# Mutating an antibody Fv against a bacterial DUF3791 protein

The starting design is an antibody Fv, with a heavy chain (HC) and a light chain (LC), modelled against a bacterial DUF3791 domain-containing protein. All structures and binding effects described here are computed, not measured in a laboratory.

Target: MTANPILLQKKYSRVIECFAKQQGLSLDAALDFFYHSQVYQLIRDGVSDMHCMSDAYLAEELKQEYEEKVPVNEVVKEKTK

Starting Fv: VH: QVQLVQSGAEVKKPGSSVKVSCKASGGRSKRKLFSWVRQAPGQGLEWMGWILLENGNTNYAQKFQGRVIITADESSNTAYMELNSLKSEDTAVYYCAKLSYLRLPGGSLYLLWDRLIWGQGTMVTVSS VL: DIVLTQTPLSLPVSLGDQASISCRSSQSLLGSNGENQLHWYLQKPGQSPKLLIYKASNRASGVPDRFSGSGSGTDFTLKISRVEAEDLGVYFCSQTGYDGSMTFGAGTKLELK

A model of the two together, with the target as the first chain:
């Protein structure tokens, strides 16, 4: 089943927004990560009907890809006076 | 940086068991697949099985079914491979390797090969 | 059961030579998504295997561009355009099933003449 291009663009937007909120990222940072992700390529290419999965499902996969690429943020502690 | 560190070399008697550990440091995704591969001296690589850290699901190579037990401890980010009823033919270096994965619809895993890392290997010698 | 057959088993070279290693699969490794589940590793003496090429043609991070992979279906080739001393060792092809199972070829030893 071929995805409607307009509906697919709307799905990308919803997944990106969900991911950005979950990770505390700016929309620009979330957008950049998504379009370079394996999740995006799987949705784009319709691999195993990935494009048919819910926004929450896709955001979770994107989160897992993100958490593997980006290490847990270190808290930089500066000494107070 | 993600690293895999395996437990040290072991010398075992035939009929005994060995349990090798493999600890991942770095990366916080729960989507870790730990694969075990062995290499007898002067021989090629032989896949033994894998475990998913996330849920403990395993897949064993048929050759090792019934003799190998692969387990994992999510809290310590560690996988274990136990091989029972050891024979001299089990003398080998045992490697763990770690991949990340995405879940595809229908239950398939999509492996992220750009994230593959290998442990340093654990020599297991089985001698009488 | 998938069988991977590598040729040659031993490949003597001089530094600077082009090297070519073949891997043939008993079954097609081309997935329904158009990706070939064939990978190449280098193992140097006393070291763990190192991934060079994944899915037939993708270089792993940090792998120099003198390494290239090609092929589809049942026939695959790894090429080294100019062999350097650090490239010596045993090269393995490997396939991965959809269940994550793995099969390895017997290896090709790249060694100095």
């Amino acid at each position: 089943m071929t995805a409607n291009p307009i509906l697919l663009q709307k799905k990308y937007s919803r997944v990106i927004e969900c991911f950005a909120k979950q990770q505390g990222l700016s929309l620009d940072a979330a957008l950049d990560f998504f379009y370079h992700s394996q999740v995006y390529q799987l949705i784009r290419d319709g691999v195993s009907d990935m494009h048919c999965m819910s926004d929450a499902y896709l955001a979770e996969e994107l989160k897992q890809e993100y958490e593997e690429k980006v290490p847990v943020n270190e808290v930089v502690k500066e000494k107070t006076k | 940086q993600v690293q895999l560190v395996q437990s040290g070399a072991e010398v075992k008697k035939p009929g005994s068991s060995v349990k090798v550990s493999c600890k991942a440091s770095g990366g916080r995704s729960k989507r870790k697949l730990f694969s075990w591969v062995r290499q007898a001296p002067g021989q090629g690589l032989e896949w033994m099985g894998w475990i998913l850290l996330e849920n403990g699901n395993t897949n064993y190579a048929q050759k090792f079914q019934g003799r190998v037990i692969i387990t994992a401890d999510e809290s310590s980010n560690t996988a274990y491979m136990e091989l029972n009823s050891l024979k001299s033919e089990d003398t080998a270096v045992y490697y763990c390797a770690k991949l990340s994965y995405l879940r595809l619809p229908g239950g398939s895993l999509y492996l992220l090969w750009d994230r593959l890392i290998w442990g340093q290997g654990t020599m297991v010698t089985v001698s009488s | 059961d998938i069988v991977l057959t590598q040729t040659p088993l031993s490949l003597p070279v001089s530094l600077g030579d082009q090297a070519s290693i073949s891997c043939r699969s008993s079954q097609s490794l081309l997935g329904s998504n158009g990706e070939n589940q064939l990978h190449w590793y280098l193992q140097k003496p006393g070291q763990s295997p190192k991934l060079l090429i994944y899915k037939a043609s993708n270089r792993a991070s940090g792998v120099p561009d003198r390494f290239s992979g090609s092929g589809s279906g049942t026939d695959f080739t790894l090429k080294i355009s100019r062999v350097e001393a650090e490239d010596l060792g045993v090269y393995f092809c490997s396939q991965t099933g959809y269940d994550g199972s793995m099969t390895f070829g017997a290896g090709t030893k790249l060694e100095l003449k």

Residues are numbered sequentially along each chain, not by an antibody scheme. The HC makes nearly all the contacts. Its CDR-H1 lies against an acidic helical stretch of the target that includes E61, E67 and E68. Its CDR-H3 reaches from that stretch to target Q38, V39 and L42 and a loop bearing S48 and M53. Each variant is compared with the reference, the best design so far, which is initially this Fv.

## 1. HC S29N/LC N33M

HC S29 hydrogen-bonds to target Q64 and packs against E67 and E68, while LC N33 only grazes target V47. Predicted affinity falls, and the model finds no reliable placement for the Fv. Asparagine may fit poorly in the serine's space, though the LC mutation could also be responsible.

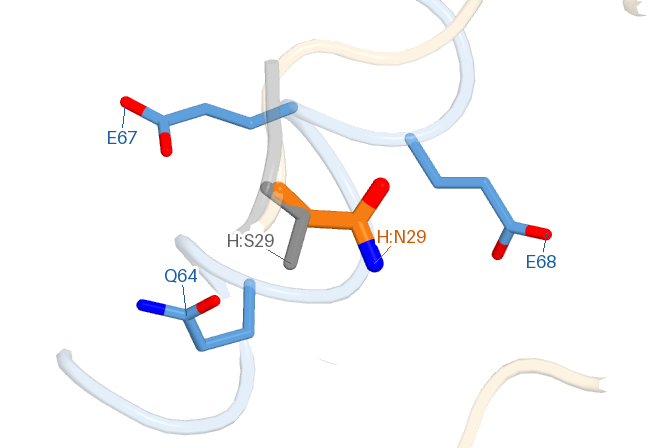
HC S29N beside target Q64, E67 and E68, with the old side chain gray, the new one orange and target residues blue. Here and below, any dashes link polar atoms that lie close in one sampled model; the description keeps to bonds found in a majority of the models.

## 2. HC R103P/HC Y110V/LC E35N

HC R103 makes backbone hydrogen bonds with target Y57 and E61. HC Y110 hydrogen-bonds to target Q38 and packs against it and L42; LC E35 has no stable contact. The variant is much less likely to bind, by the model, and its pose is uncertain. Proline lacks a backbone NH and valine lacks tyrosine's reach, so either could disrupt the site.

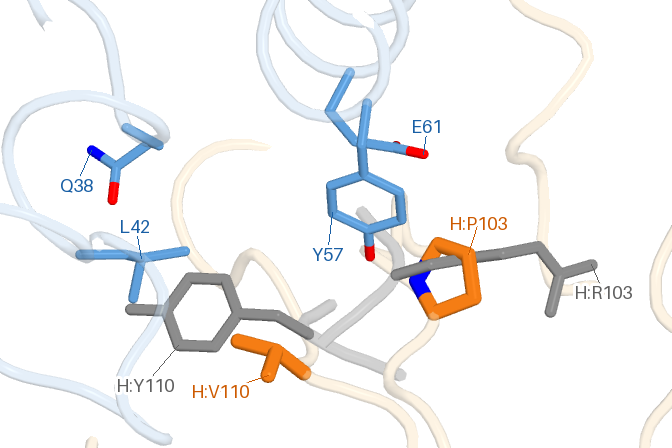
HC Y110V and R103P with target Q38, L42, Y57 and E61.

## 3. HC S100Y/L102V

HC S100 hydrogen-bonds to target E68, and HC L102 rests on target Q38, V39 and E61. The prediction is essentially unchanged, so the reference stays. The new tyrosine lies along target Q64, E65 and E68 and bonds to the E65 backbone, while the valine touches L42 and E61. HC R28 and R115 lose some packing, so gains and losses may cancel.

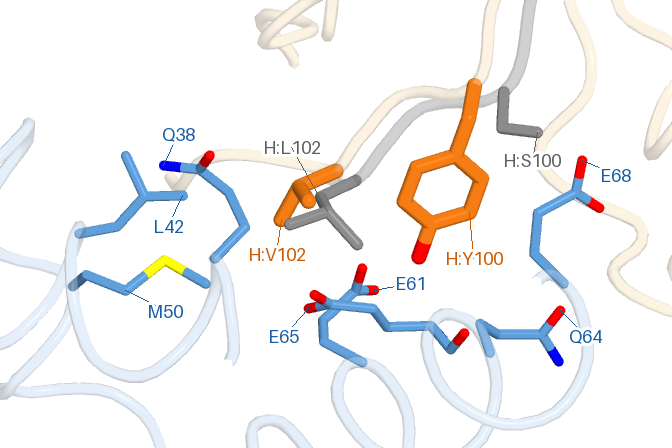
HC L102V and S100Y with target Q38, L42, M50, E61, Q64, E65 and E68.

## 4. HC E54D/R115S

HC E54, in CDR-H2, has no lasting contact, whereas HC R115 presses against target K69, another positive residue. This variant comes out ahead in the prediction and becomes the reference. HC S115 packs against target E68, HC R28 gains a hydrogen bond to the target V70 backbone, and HC D54 stays clear. Relief of charge repulsion is a plausible cause, although neither mutation is tested alone.

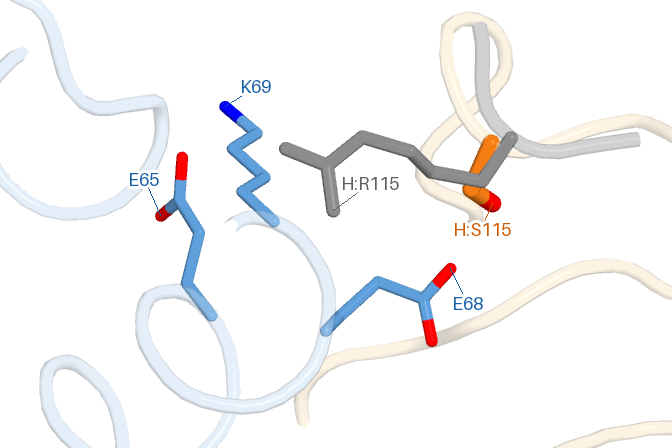
HC R115S near target E65, E68 and K69.

## 5. HC R31Y/Y110H

HC R31 forms a salt bridge with target E61 and leans on Q64; HC Y110 contacts target Q38 and L42. Predicted affinity falls sharply, and no dependable pose emerges. Tyrosine cannot replace the arginine's charge, and histidine offers a smaller, more polar ring. Both may contribute.

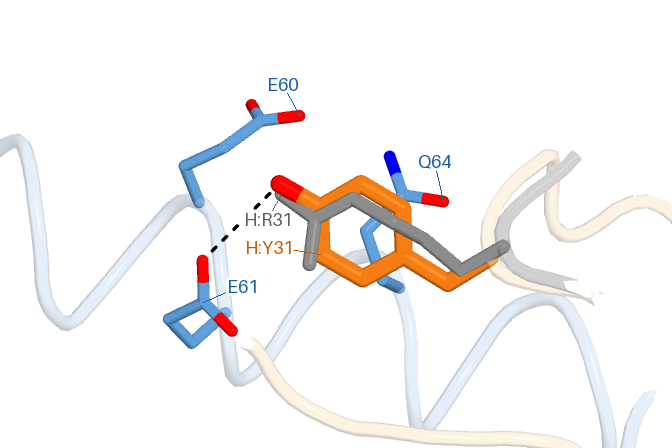
HC R31Y near target E60, E61 and Q64.

## 6. HC R103K

HC R103 meets target Y57 and E61 through backbone hydrogen bonds. The mutation is expected to help, and it is carried into the reference. Lysine preserves those bonds and the positive charge, so the contacts do not explain the gain.

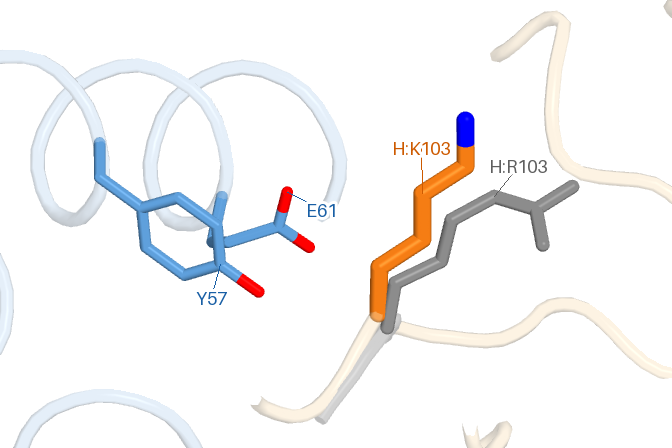
HC R103K with target Y57 and E61.

## 7. HC Y110N/HC S115K/LC E35N

HC Y110 spans target Q38 and L42, HC S115 touches target E68, and LC E35 makes no steady contact. The variant comes out far behind in the prediction. HC N110 retains only the L42 contact, HC K115 lies against target K69, and HC R28 loses its bond to target V70. Losing Q38 and restoring the like-charge pair probably outweigh new packing between HC L104 and target L42.

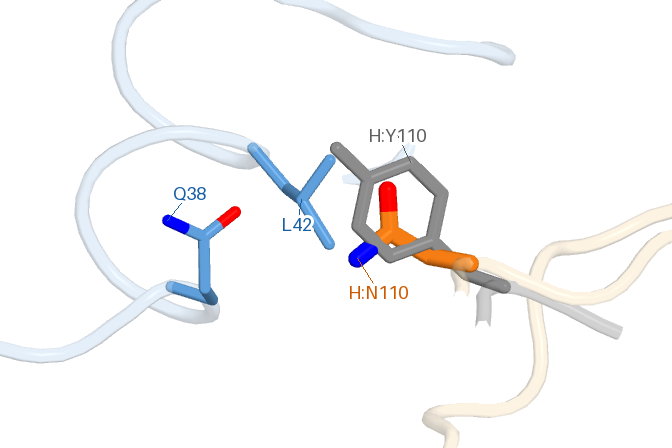
HC Y110N with target Q38 and L42.

## 8. HC Y110F/S115K

The hydroxyl-bearing HC Y110 hydrogen-bonds to target Q38, while HC S115 sits against target E68. Together these mutations are expected to hurt considerably. Phenylalanine still packs on target Q38 and L42 but loses the hydrogen bond, and the lysine touches E68 and K69. The missing hydroxyl, the added charge or both could be the cause.

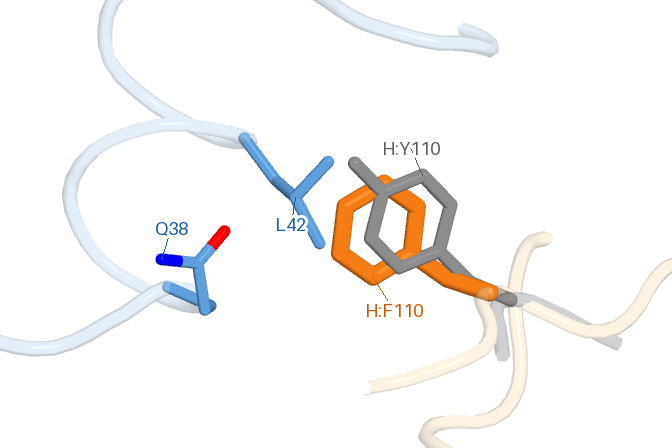
HC Y110F with target Q38 and L42.

## 9. HC L102Y

HC L102 nestles among target Q38, V39 and E61. With this single mutation the Fv is far less likely to bind, by the model, and has no well-defined position. Since valine is tolerated in variant 3, the space probably suits a compact aliphatic side chain better than a large ring.

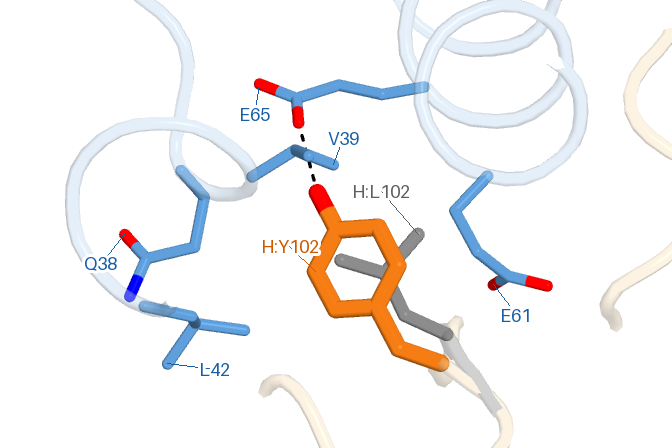
HC L102Y among target Q38, V39, L42, E61 and E65.

## 10. HC K103W/P105H/Y110K

HC K103 bonds to target Y57 and E61, HC P105 packs against target S48, M50 and M53, and HC Y110 covers target Q38 and L42. Predicted affinity drops steeply, leaving no trustworthy pose. With so much of CDR-H3 altered at once, no single cause can be identified.

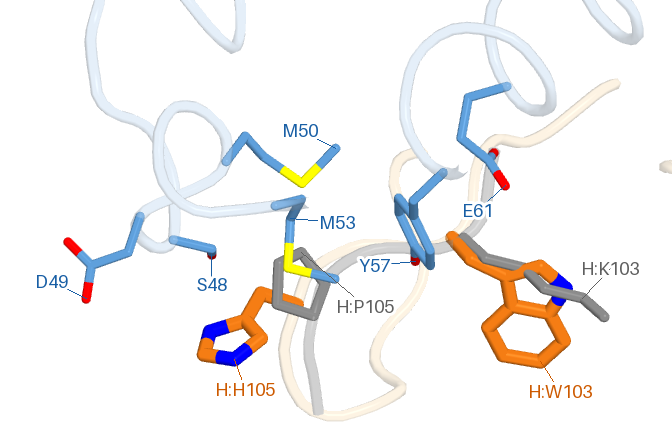
HC P105H and K103W with target S48, D49, M50, M53, Y57 and E61.

## 11. HC P105S

The ring of HC P105 lies against target S48, M50 and M53. Serine here is expected to hurt substantially. It keeps only the M53 contact, although HC L104 now touches target M50. Proline probably supplies both a nonpolar surface for the methionines and stiffness for the loop.

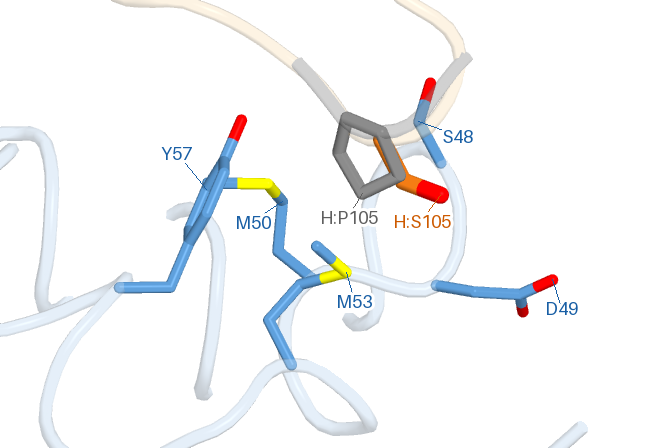
HC P105S with target S48, D49, M50, M53 and Y57.

## 12. HC G27T/L102K/Y110W

HC G27 brushes target E67, HC L102 contacts target Q38, V39 and E61, and HC Y110 contacts Q38 and L42. The variant falls well behind in the prediction, and the model cannot settle on a pose. A charge near target V39, a bulkier ring near Q38 or a less flexible CDR-H1 could each be responsible.

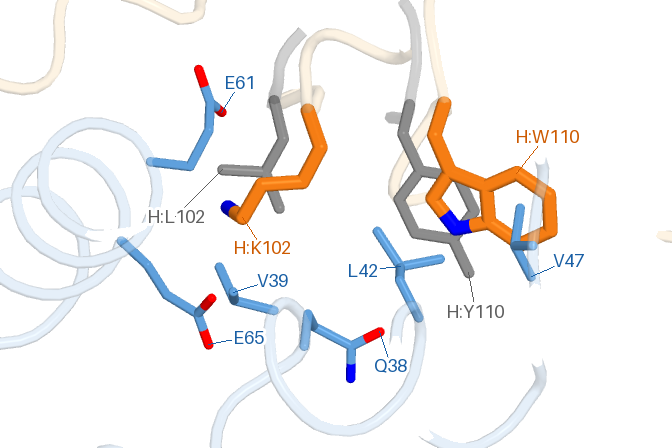
HC L102K and Y110W with target Q38, V39, L42, V47, E61 and E65.

## 13. HC R28Y

HC R28 forms a salt bridge and a backbone-to-backbone hydrogen bond with target E67, packs against E67 and V72, and bonds to the V70 backbone. Predicted affinity falls markedly. Tyrosine keeps the packing and the E67 backbone bond but loses the salt bridge and the V70 bond, and HC Y110 stops packing on target Q38. Arginine's charged, hydrogen-bonding tip therefore seems important.

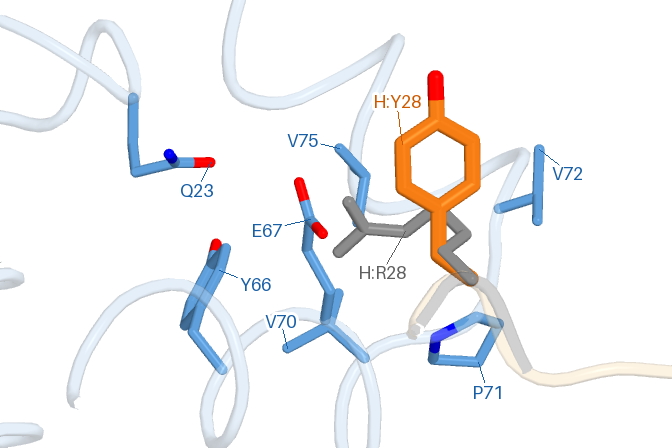
HC R28Y with target Q23, Y66, E67, V70, P71, V72 and V75.

## 14. HC R28E/L102Y/L112M

HC R28 pairs with target E67, while HC L102 and L112 both touch target Q38. Binding is much less likely, by the model, and no credible pose results. HC L102Y is already heavily penalized alone, and glutamate may be repelled by target E67. The effect of HC L112M is unresolved.

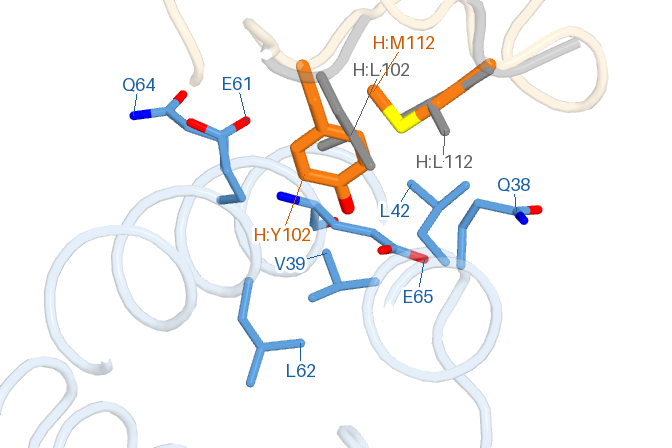
HC L102Y and L112M, laid onto the earlier design's pose, with target Q38, V39, L42, E61, L62, Q64 and E65.

## 15. HC S100R/L102M

HC S100 hydrogen-bonds to target E68, and HC L102 packs against target Q38, V39 and E61. The pair is expected to hurt badly. Arginine touches E68 but approaches the positive target K69, while methionine trades Q38 and V39 for L42 and M50. HC K103 loses its bond to target E61, and HC P105 leaves target S48. Repulsion and loop displacement may outweigh gains such as a salt bridge from HC K32 to target E68.

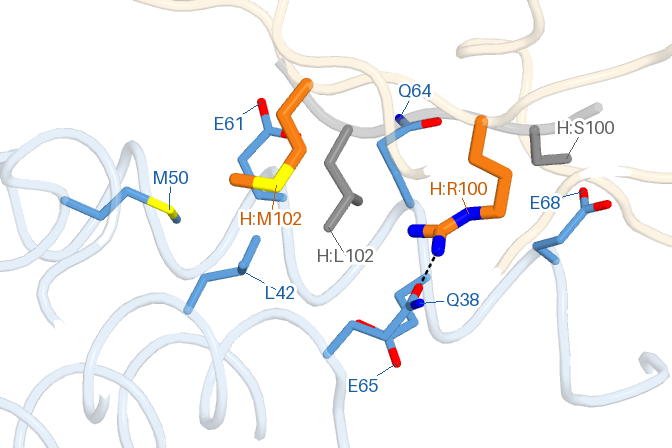
HC L102M and S100R with target Q38, L42, M50, E61, Q64, E65 and E68.

## 16. HC R28Q/K103R

HC R28 engages target E67, V70 and V72, and HC K103 bonds to target Y57 and E61. The variant comes out far behind in the prediction. Glutamine, like tyrosine, loses the salt bridge and the V70 bond, and HC Y110 no longer hydrogen-bonds to target Q38. HC R103 keeps the backbone bonds, but undoing variant 6 probably adds to the cost.

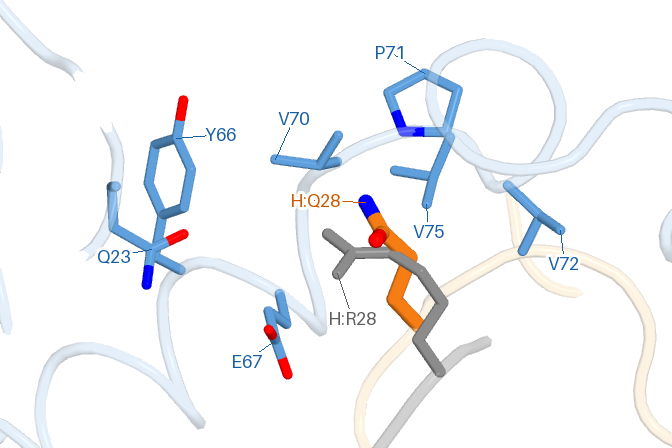
HC R28Q with target Q23, Y66, E67, V70, P71, V72 and V75.

## 17. HC S100G/LC Y98P/LC G100N

HC S100 hydrogen-bonds to target E68; LC Y98 and G100, in CDR-L3, make no persistent contact. Predicted affinity rises, and this variant becomes the reference. The glycine only skims target E68, and the new LC residues remain off the interface. The contacts do not account for the gain, which might reflect altered loop conformations.

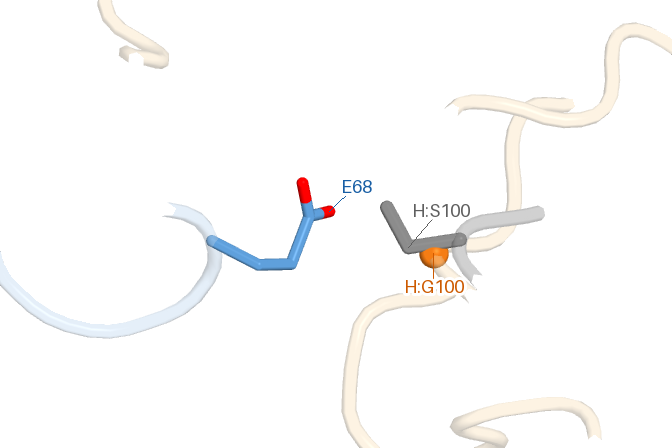
HC S100G beside target E68.

## What the target favors

The best design is variant 17, which carries HC E54D/S100G/R103K/R115S and LC Y98P/G100N. It comes out far ahead of the starting Fv in the prediction, with a confidently modelled interface.

Final Fv: VH: QVQLVQSGAEVKKPGSSVKVSCKASGGRSKRKLFSWVRQAPGQGLEWMGWILLDNGNTNYAQKFQGRVIITADESSNTAYMELNSLKSEDTAVYYCAKLGYLKLPGGSLYLLWDSLIWGQGTMVTVSS VL: DIVLTQTPLSLPVSLGDQASISCRSSQSLLGSNGENQLHWYLQKPGQSPKLLIYKASNRASGVPDRFSGSGSGTDFTLKISRVEAEDLGVYFCSQTGPDNSMTFGAGTKLELK

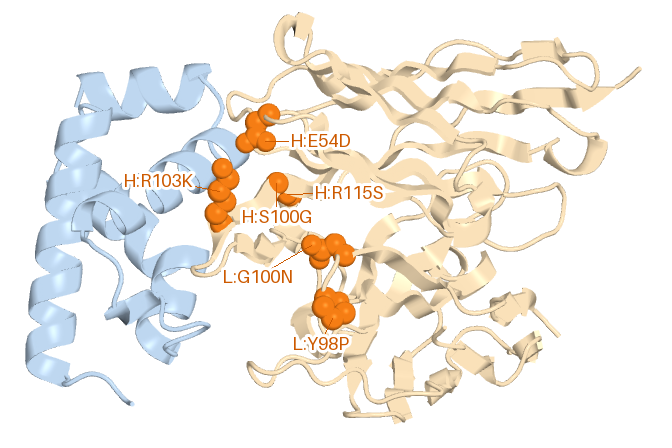
The final complex, with the target pale blue, the Fv pale orange and side chains that differ from the start as orange spheres.

Along the target's acidic stretch, the predictions favor well-placed positive residues. In the final model, HC R31 pairs with target E61, and HC K32 and K98 pair with E68. Arginine is preferred at HC 28, where it bonds to the backbones of target E67 and V70, although its salt bridge is absent from this model. Target K69 calls for the opposite charge: it pairs with HC D114, and the favored design has small, neutral residues nearby at HC 100 and 115.

Across the rest of the site, the predictions favor a compact aliphatic residue at HC 102, lysine over arginine at HC 103, and proline at HC 105 against the target methionines. Tyrosine at HC 110 offers both a ring for target L42 and a hydroxyl for Q38, though its replacements are tested only alongside other mutations. The changes to avoid, by the model, are positive charge near target K69, a large ring at HC 102, and loss of HC R28 or P105.